Mutating a helical minibinder against a LuxR-related regulator

The target is a LuxR C-terminal-related transcriptional regulator from Kitasatospora, possibly a single domain of it: MTAVDDALGDLRTSASRIGSLSDRQEEVLHLLVLDLSNQQVADHLGITERTVKAHVAALMDRLGVHSRLRLAMVALYHRMTTVPADNGHDANDRLDS

The starting design is a 66-residue minibinder: IERELRRQIMPLFRKALADDIELERAMRETGDLPAIDRLTAAVKSYLRQIGDLIDELRAAARRRAA

Folding the sequences together gives this model.
Amino acid sequence: MTAVDDALGDLRTSASRIGSLSDRQEEVLHLLVLDLSNQQVADHLGITERTVKAHVAALMDRLGVHSRLRLAMVALYHRMTTVPADNGHDANDRLDS
Amino acid sequence: IERELRRQIMPLFRKALADDIELERAMRETGDLPAIDRLTAAVKSYLRQIGDLIDELRAAARRRAA
Repeated sequence: MTAVDDALGDLRTSASRIGSLSDRQEEVLHLLVLDLSNQQVADHLGITERTVKAHVAALMDRLGVHSRLRLAMVALYHRMTTVPADNGHDANDRLDS
Repeated sequence: IERELRRQIMPLFRKALADDIELERAMRETGDLPAIDRLTAAVKSYLRQIGDLIDELRAAARRRAA
């Protein structure tokens, strides 16, 4: 078992925990994926850079990661898994019926 | 097309993880600033590609659902 395979499994596990995050925490995650600086995130959300750093630290702890880059990977993985695969038609079928 | 996009995304995640693991090692053990800079840029580049492909995947799913 390789370190990359272990990390990929950890990535899946961390992503499954995103559903427990507040809407504000998900907003912070989204902006980090866009490679915005802490100041740019702060400006976008109308909060201080210190508050952004606190959110990032809490997210890393909650999701079990130790770097901001790994945090962004978790967010991207979750974003991929929430894309309606072939099942997107099922949701629209309900609206049509 | 969506299946093909998912197939393209997973190798990029593996590459990003491999470089991030090496980056964490370099930061923790050696402090090799040139390597840290190169690995950071490499991981960010993979993440940009992943993000772009996910955006395409979401757009394709939306068009199919519309």

The site is a largely helical, hydrophobic surface formed by target Val4, Leu8, Leu11, Leu69, Met73, Leu76, Tyr77 and Met80. The binder covers it with Ile9, Met10, Phe13, Leu17 and Ile21 from its first helix and Val43, Leu47, Ile50 and Ile54 from its second. Around this patch, target Asp5, Asp35, Arg70 and Arg79 form salt bridges with the binder. All structures and outcomes here are computed, and none is measured at the bench.

Each variant is compared with the parent sequence, the best design up to that point, and its mutations carry forward only if it improves on that parent.

Histidine in place of Arg14, with tyrosine in place of Leu57, leaves predicted binding about the same. His14 still touches target Val4 but loses the salt bridge to target Asp5, while Tyr57 rests on target Val83 as leucine does. The bridge appears dispensable.

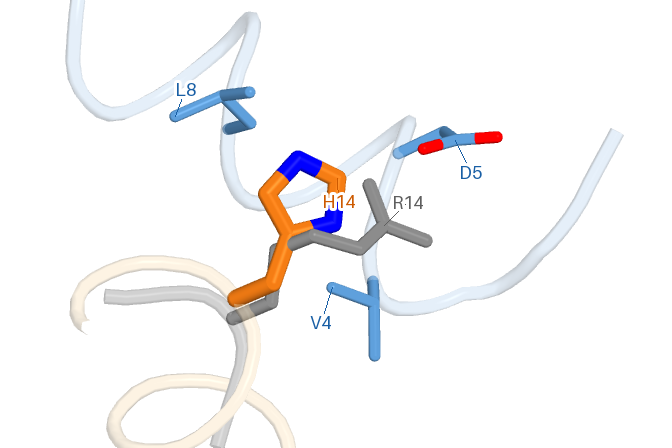
Histidine (new, orange) in place of Arg14 (old, gray), with target Val4, Asp5 and Leu8 in blue. Here and below, any dashes link polar atoms that lie close in one sampled model; some don't hold up in repeat predictions, and the text doesn't count them.

Histidine in place of Arg6 and asparagine in place of Asp20 are computed to be neutral together. Position 6 gives up only glancing contacts. Asn20 stays against target Met73 but loses the salt bridge to target Arg70, perhaps tolerably because binder Glu24 also pairs with that arginine.

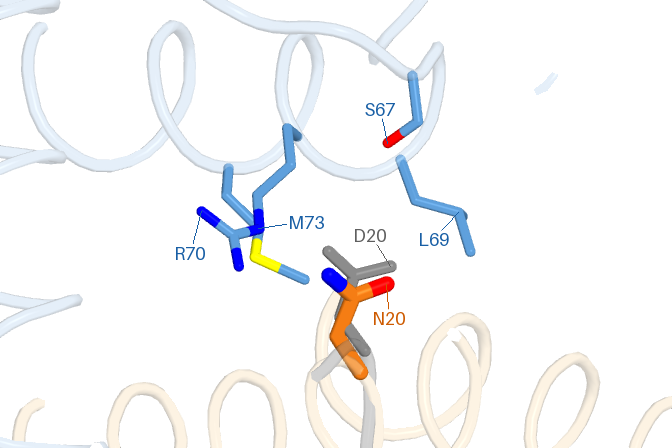
Asparagine in place of Asp20, with target Leu69, Arg70 and Met73.

Alanine in place of Pro11, with glutamate in place of Arg58, is predicted to boost binding. Arg58, on the second helix, holds a positive charge close to target Arg79, and glutamate turns that repulsion into a salt bridge. Position 11 has no steady target contact, but removing proline may regularize the first helix. Either mutation could be responsible, and both enter the parent sequence.

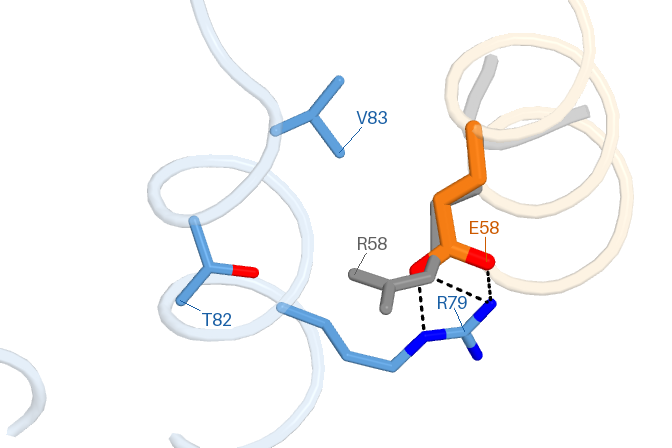
Glutamate in place of Arg58, with target Arg79, Thr82 and Val83.

With arginine in place of Gln8 and glutamate in place of Arg38, the modelled interaction is essentially unchanged. Neither position, one on each helix, engages the target before or after.

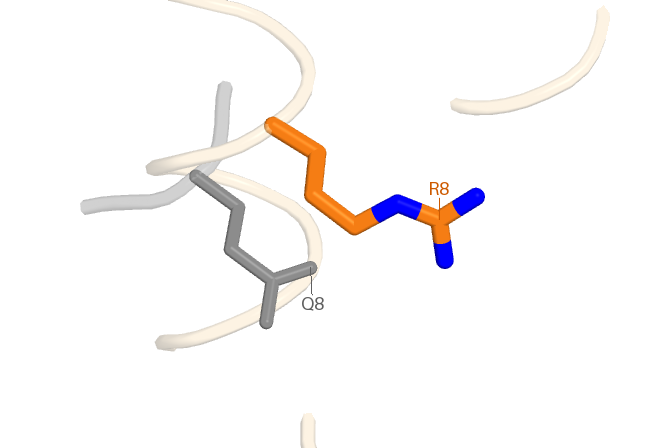
Arginine in place of Gln8, with no target residue nearby.

Threonine in place of Asp19 and glutamate in place of Pro34 make little predicted difference. Both lie off the interface, so removing a helical proline does not guarantee a gain.

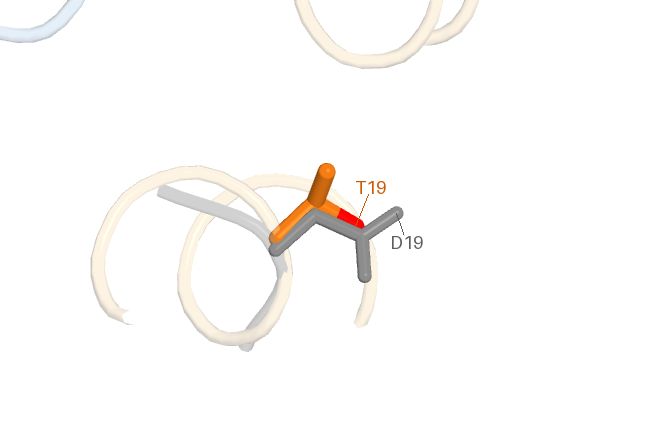
Threonine in place of Asp19, with no target residue in range.

Pairing arginine in place of Gln8 with lysine in place of Arg14 is computed to be neutral. Position 8 stays clear of the target. Lys14 lies against target Val4 and Leu8 without bridging to target Asp5, again suggesting that this charge pair matters little.

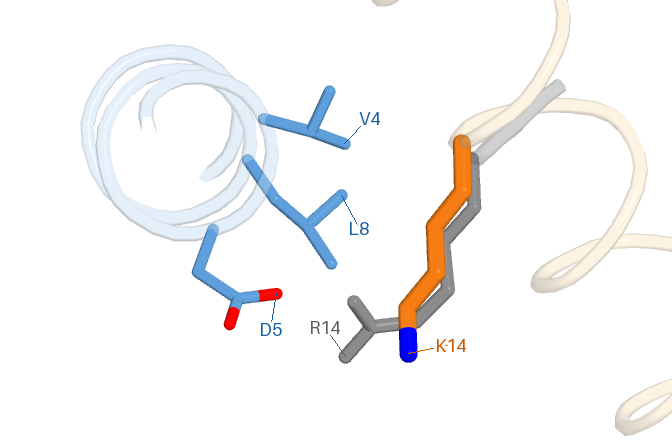
Lysine in place of Arg14, with target Val4, Asp5 and Leu8.

Aspartate in place of Ile54, with phenylalanine in place of Leu57, is predicted to diminish binding. Ile54 nestles among target Leu76, Arg79 and Met80; aspartate exchanges that packing for a salt bridge to the arginine. Phe57 loses hold of target Val83, and some first-helix contacts go too. The new bridge probably cannot repay the lost hydrophobic burial, though the two mutations are not separated.

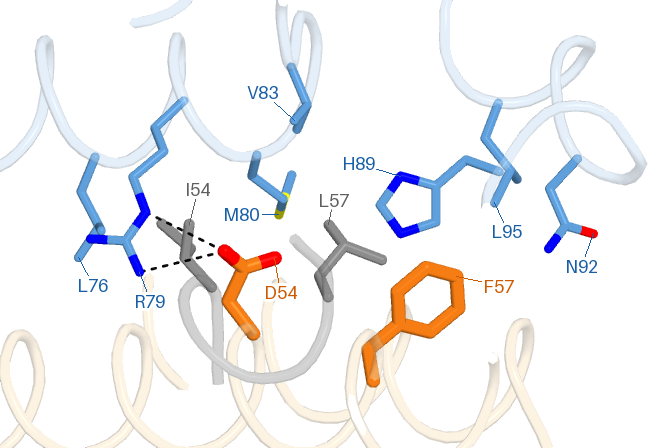
Aspartate in place of Ile54 and phenylalanine in place of Leu57, with target Leu76, Arg79, Met80 and Val83.

With isoleucine in place of Ala42 and glutamine in place of Ala66, the modelled interaction gets stronger. Neither position 42 in the second helix nor the C-terminal residue touches the target steadily, so the contacts do not explain the gain. Both mutations join the parent sequence.

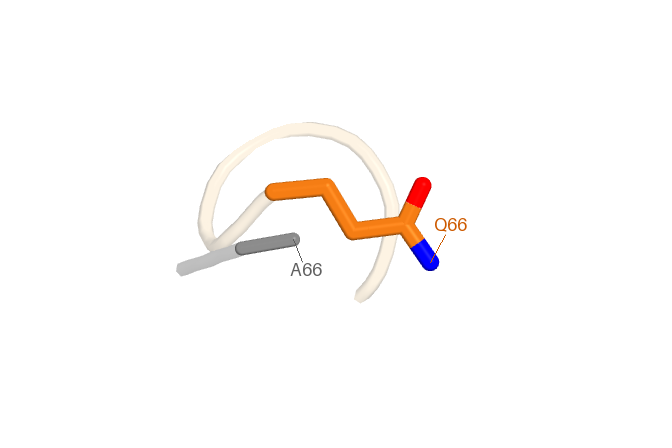
Glutamine in place of Ala66, with no target residue nearby.

Valine in place of Leu17, with proline in place of Ile54, is computed to be unfavorable. Leu17 reaches target Ala7, Leu8, Arg70 and Met73, whereas the shorter valine meets only target Val4. Pro54 keeps only target Met80 and may also distort the second helix. Packing thins on both helices, and either loss could matter.

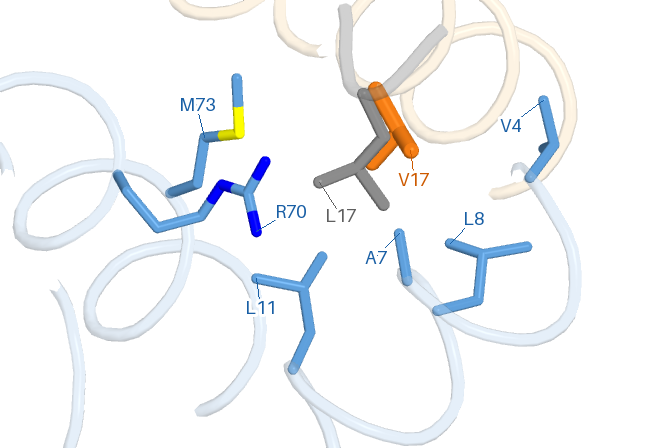
Valine in place of Leu17, with target Val4, Ala7, Leu8, Arg70 and Met73.

Serine in place of Ile1, with glutamate in place of Met27, is computed to be favorable. Neither position has a lasting target contact in either form. Polar residues may suit these presumably exposed positions, but the interface itself offers no explanation. The parent sequence takes on both.

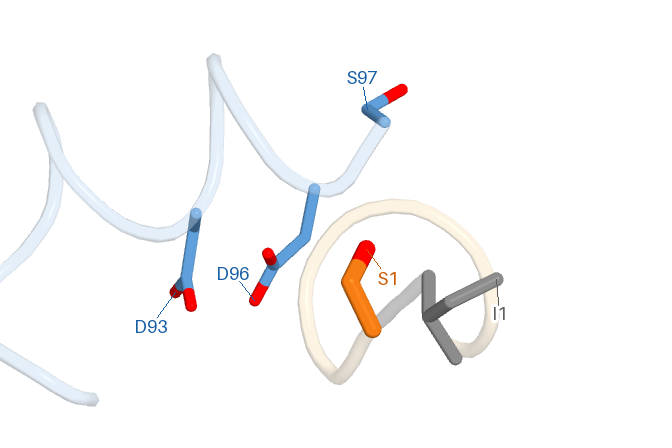
Serine in place of Ile1, with target Asp93, Asp96 and Ser97.

With tryptophan in place of Phe13 and tyrosine in place of Leu47, the modelled interaction gets weaker. Trp13 has the same partners as phenylalanine: target Leu11, Met73, Leu76 and Tyr77. Tyr47 keeps target Leu76 but leaves target Met73 for target Leu69 and Ala72. The middle of the interface may have little room for extra bulk, though neither mutation is tested alone.

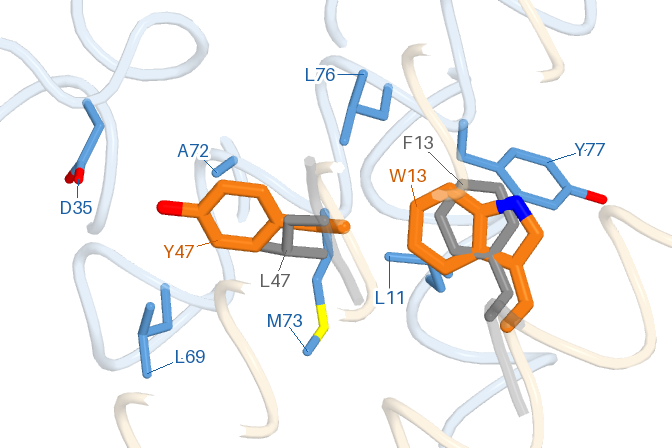
Tryptophan in place of Phe13 and tyrosine in place of Leu47, with target Leu11, Leu69, Ala72, Met73, Leu76 and Tyr77.

Arginine in place of Ser1 and methionine in place of Leu17 together diminish predicted binding. Position 1 remains free of the target. Met17 keeps leucine's partners and adds target Val4 and Leu11, but binder Met10 loses target Leu8 and binder Arg14 loses target Val4. The longer side chain may gain its contacts at its neighbors' expense.

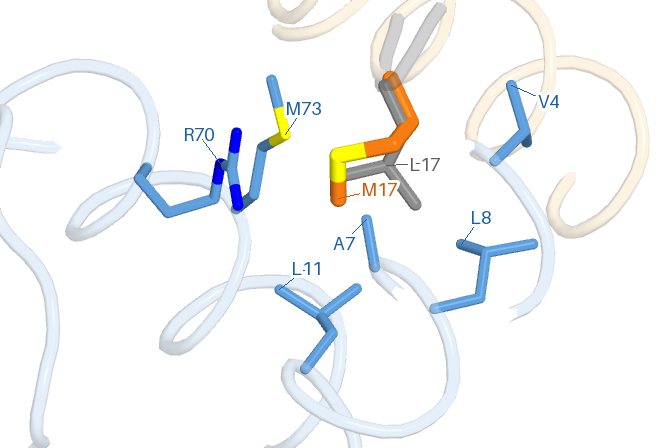
Methionine in place of Leu17, with target Val4, Leu8, Leu11 and Met73.

Glutamine in place of Arg3, with tyrosine in place of Asp55, has little computed effect. Position 3 loses a faint contact with target Asp93, and Tyr55 only grazes target Arg79, where aspartate makes a salt bridge. Binder Glu58 may be enough to satisfy that charge.

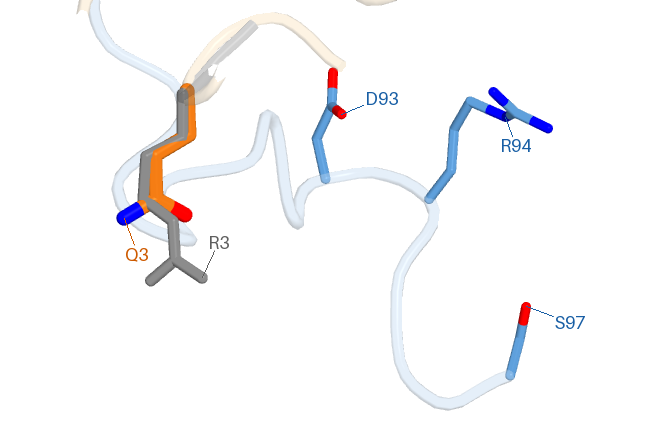
Glutamine in place of Arg3, with target Asp93, Arg94 and Ser97.

With isoleucine in place of Leu17 and alanine in place of Gly51, predicted binding holds steady. Ile17 lies on target Val4, Ala7 and Leu8, giving up target Arg70 and Met73, so an aliphatic residue of leucine's size seems acceptable even when it sits differently. Ala51, like glycine, just brushes target Leu76 and Arg79.

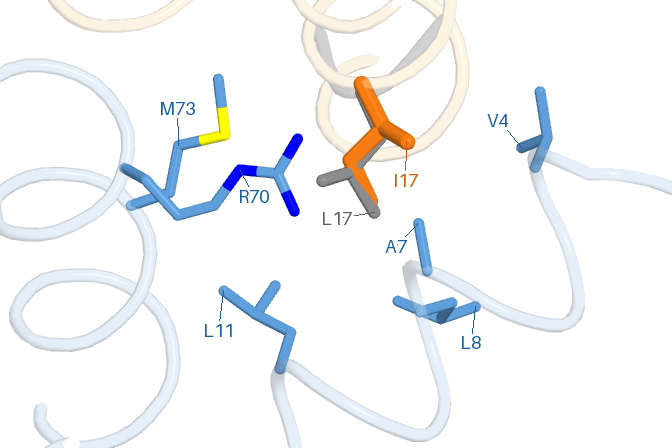
Isoleucine in place of Leu17, with target Val4, Ala7, Leu8, Arg70 and Met73.

Lysine in place of Arg14, now with alanine in place of Leu39, leaves the modelled interaction much as it is. Lysine again trades the bridge to target Asp5 for contact with target Leu8, and position 39 is outside the interface.

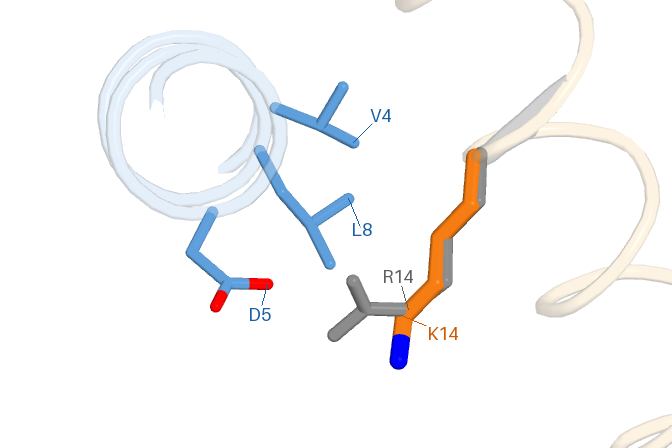
Lysine in place of Arg14, beside target Val4, Asp5 and Leu8.

Arginine in place of Gln8, with valine in place of Ile54, is computed to be neutral. Arg8 makes no steady contact, while Val54 lets go of target Leu76 but retains target Arg79 and Met80. Unlike aspartate or proline, valine seems to preserve enough of the nonpolar packing.

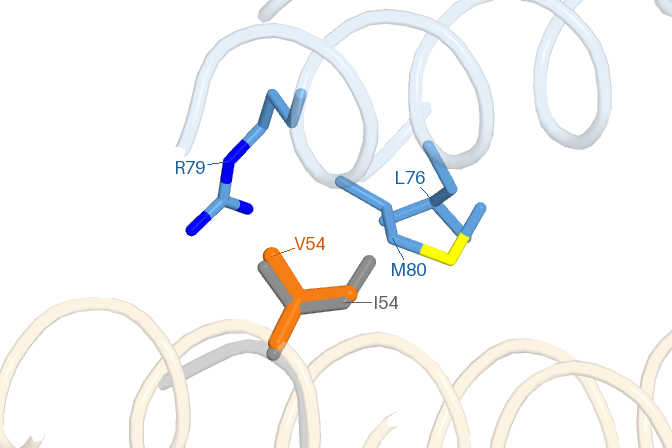
Valine in place of Ile54, with target Leu76, Arg79 and Met80.

Lysine in place of Arg3, with phenylalanine in place of Ile50, is predicted to diminish binding. Lys3 turns a faint contact with target Asp93 into a salt bridge. Phe50 sits on target Leu76 as isoleucine does, but binder Phe13 loses that leucine. The ring plausibly crowds the core, at a cost the peripheral bridge does not cover.

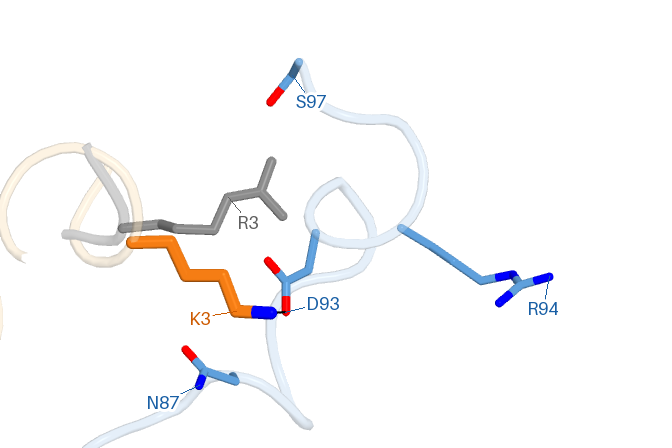
Lysine in place of Arg3, with target Asn87, Asp93 and Arg94.

With isoleucine in place of Ser1 and phenylalanine in place of Leu17, the modelled interaction gets far weaker. Phe17 adds target Leu11 to leucine's contacts, while binder Met10 loses target Leu8, as it does with methionine at 17. Excess bulk is a likely cause. Ile1 has no steady target contact, but it reverses part of an earlier favorable pair and may contribute.

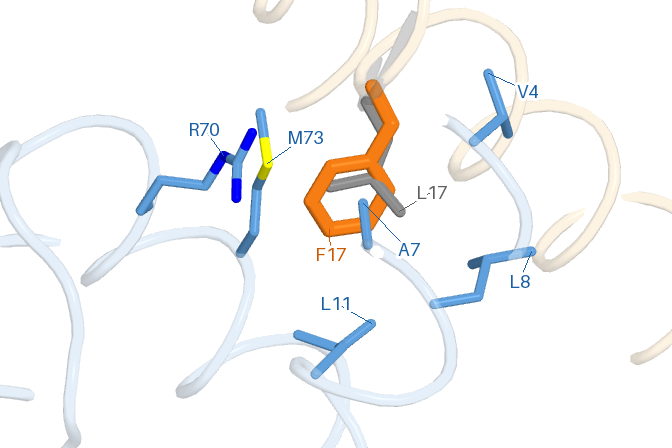
Phenylalanine in place of Leu17, with target Ala7, Leu8, Leu11, Arg70 and Met73.

Isoleucine in place of Ala26 and glutamate in place of Arg28 bring no appreciable predicted change. Both sit late in the first helix and engage the target in neither form.

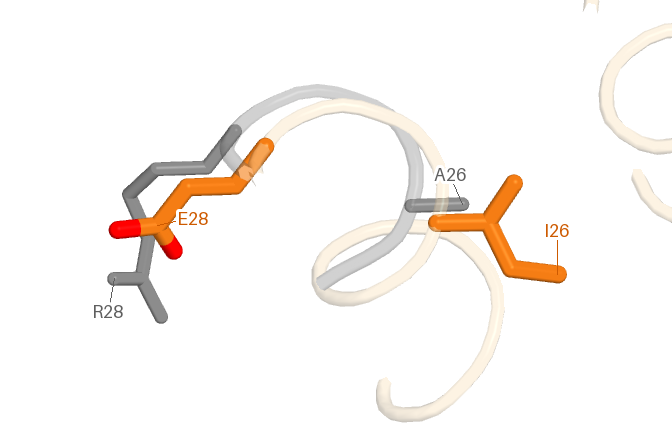
Isoleucine in place of Ala26 and glutamate in place of Arg28, with no target residue nearby.

The best design carries Ser1, Ala11, Glu27, Ile42, Glu58 and Gln66. Its interface is modelled with confidence, and it is computed to be far more favorable than the starting design: SERELRRQIMALFRKALADDIELERAERETGDLPAIDRLTAIVKSYLRQIGDLIDELEAAARRRAQ

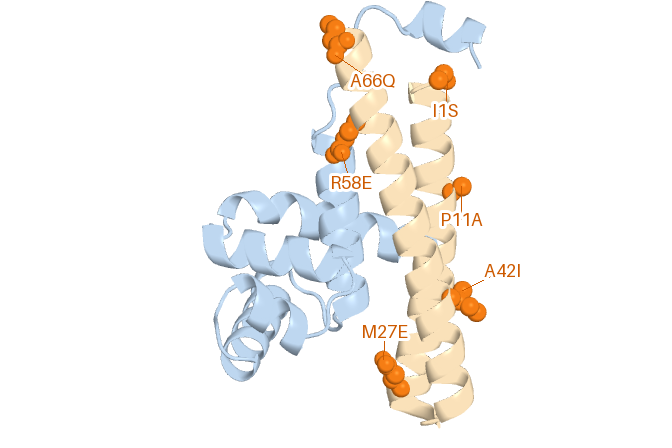
The final complex, with the target pale blue, the binder pale orange and the side chains that differ from the start as orange spheres.

The predictions favor a closely fitted hydrophobic core, with binder Met10, Phe13, Leu17, Leu47, Ile50 and Ile54 covering target Leu8, Met73, Leu76, Tyr77 and Met80. Position 17 does best with leucine or isoleucine, and position 54 with isoleucine or valine. Since the mutations come in pairs, the warnings are inferences: avoid valine, methionine or phenylalanine at 17, aspartate or proline at 54, phenylalanine at 50, and the combination of larger aromatics at 13 and 47.

At the rim, the models favor acidic residues facing target Arg79 and Arg70, with glutamate preferred to arginine at binder position 58, although the salt bridge from binder position 14, 20 or 55 can each be spared. Away from the interface, most changes are neutral, but the favored design has alanine at 11, isoleucine at 42 and polar residues at 1, 27 and 66, for reasons that direct contacts do not reveal.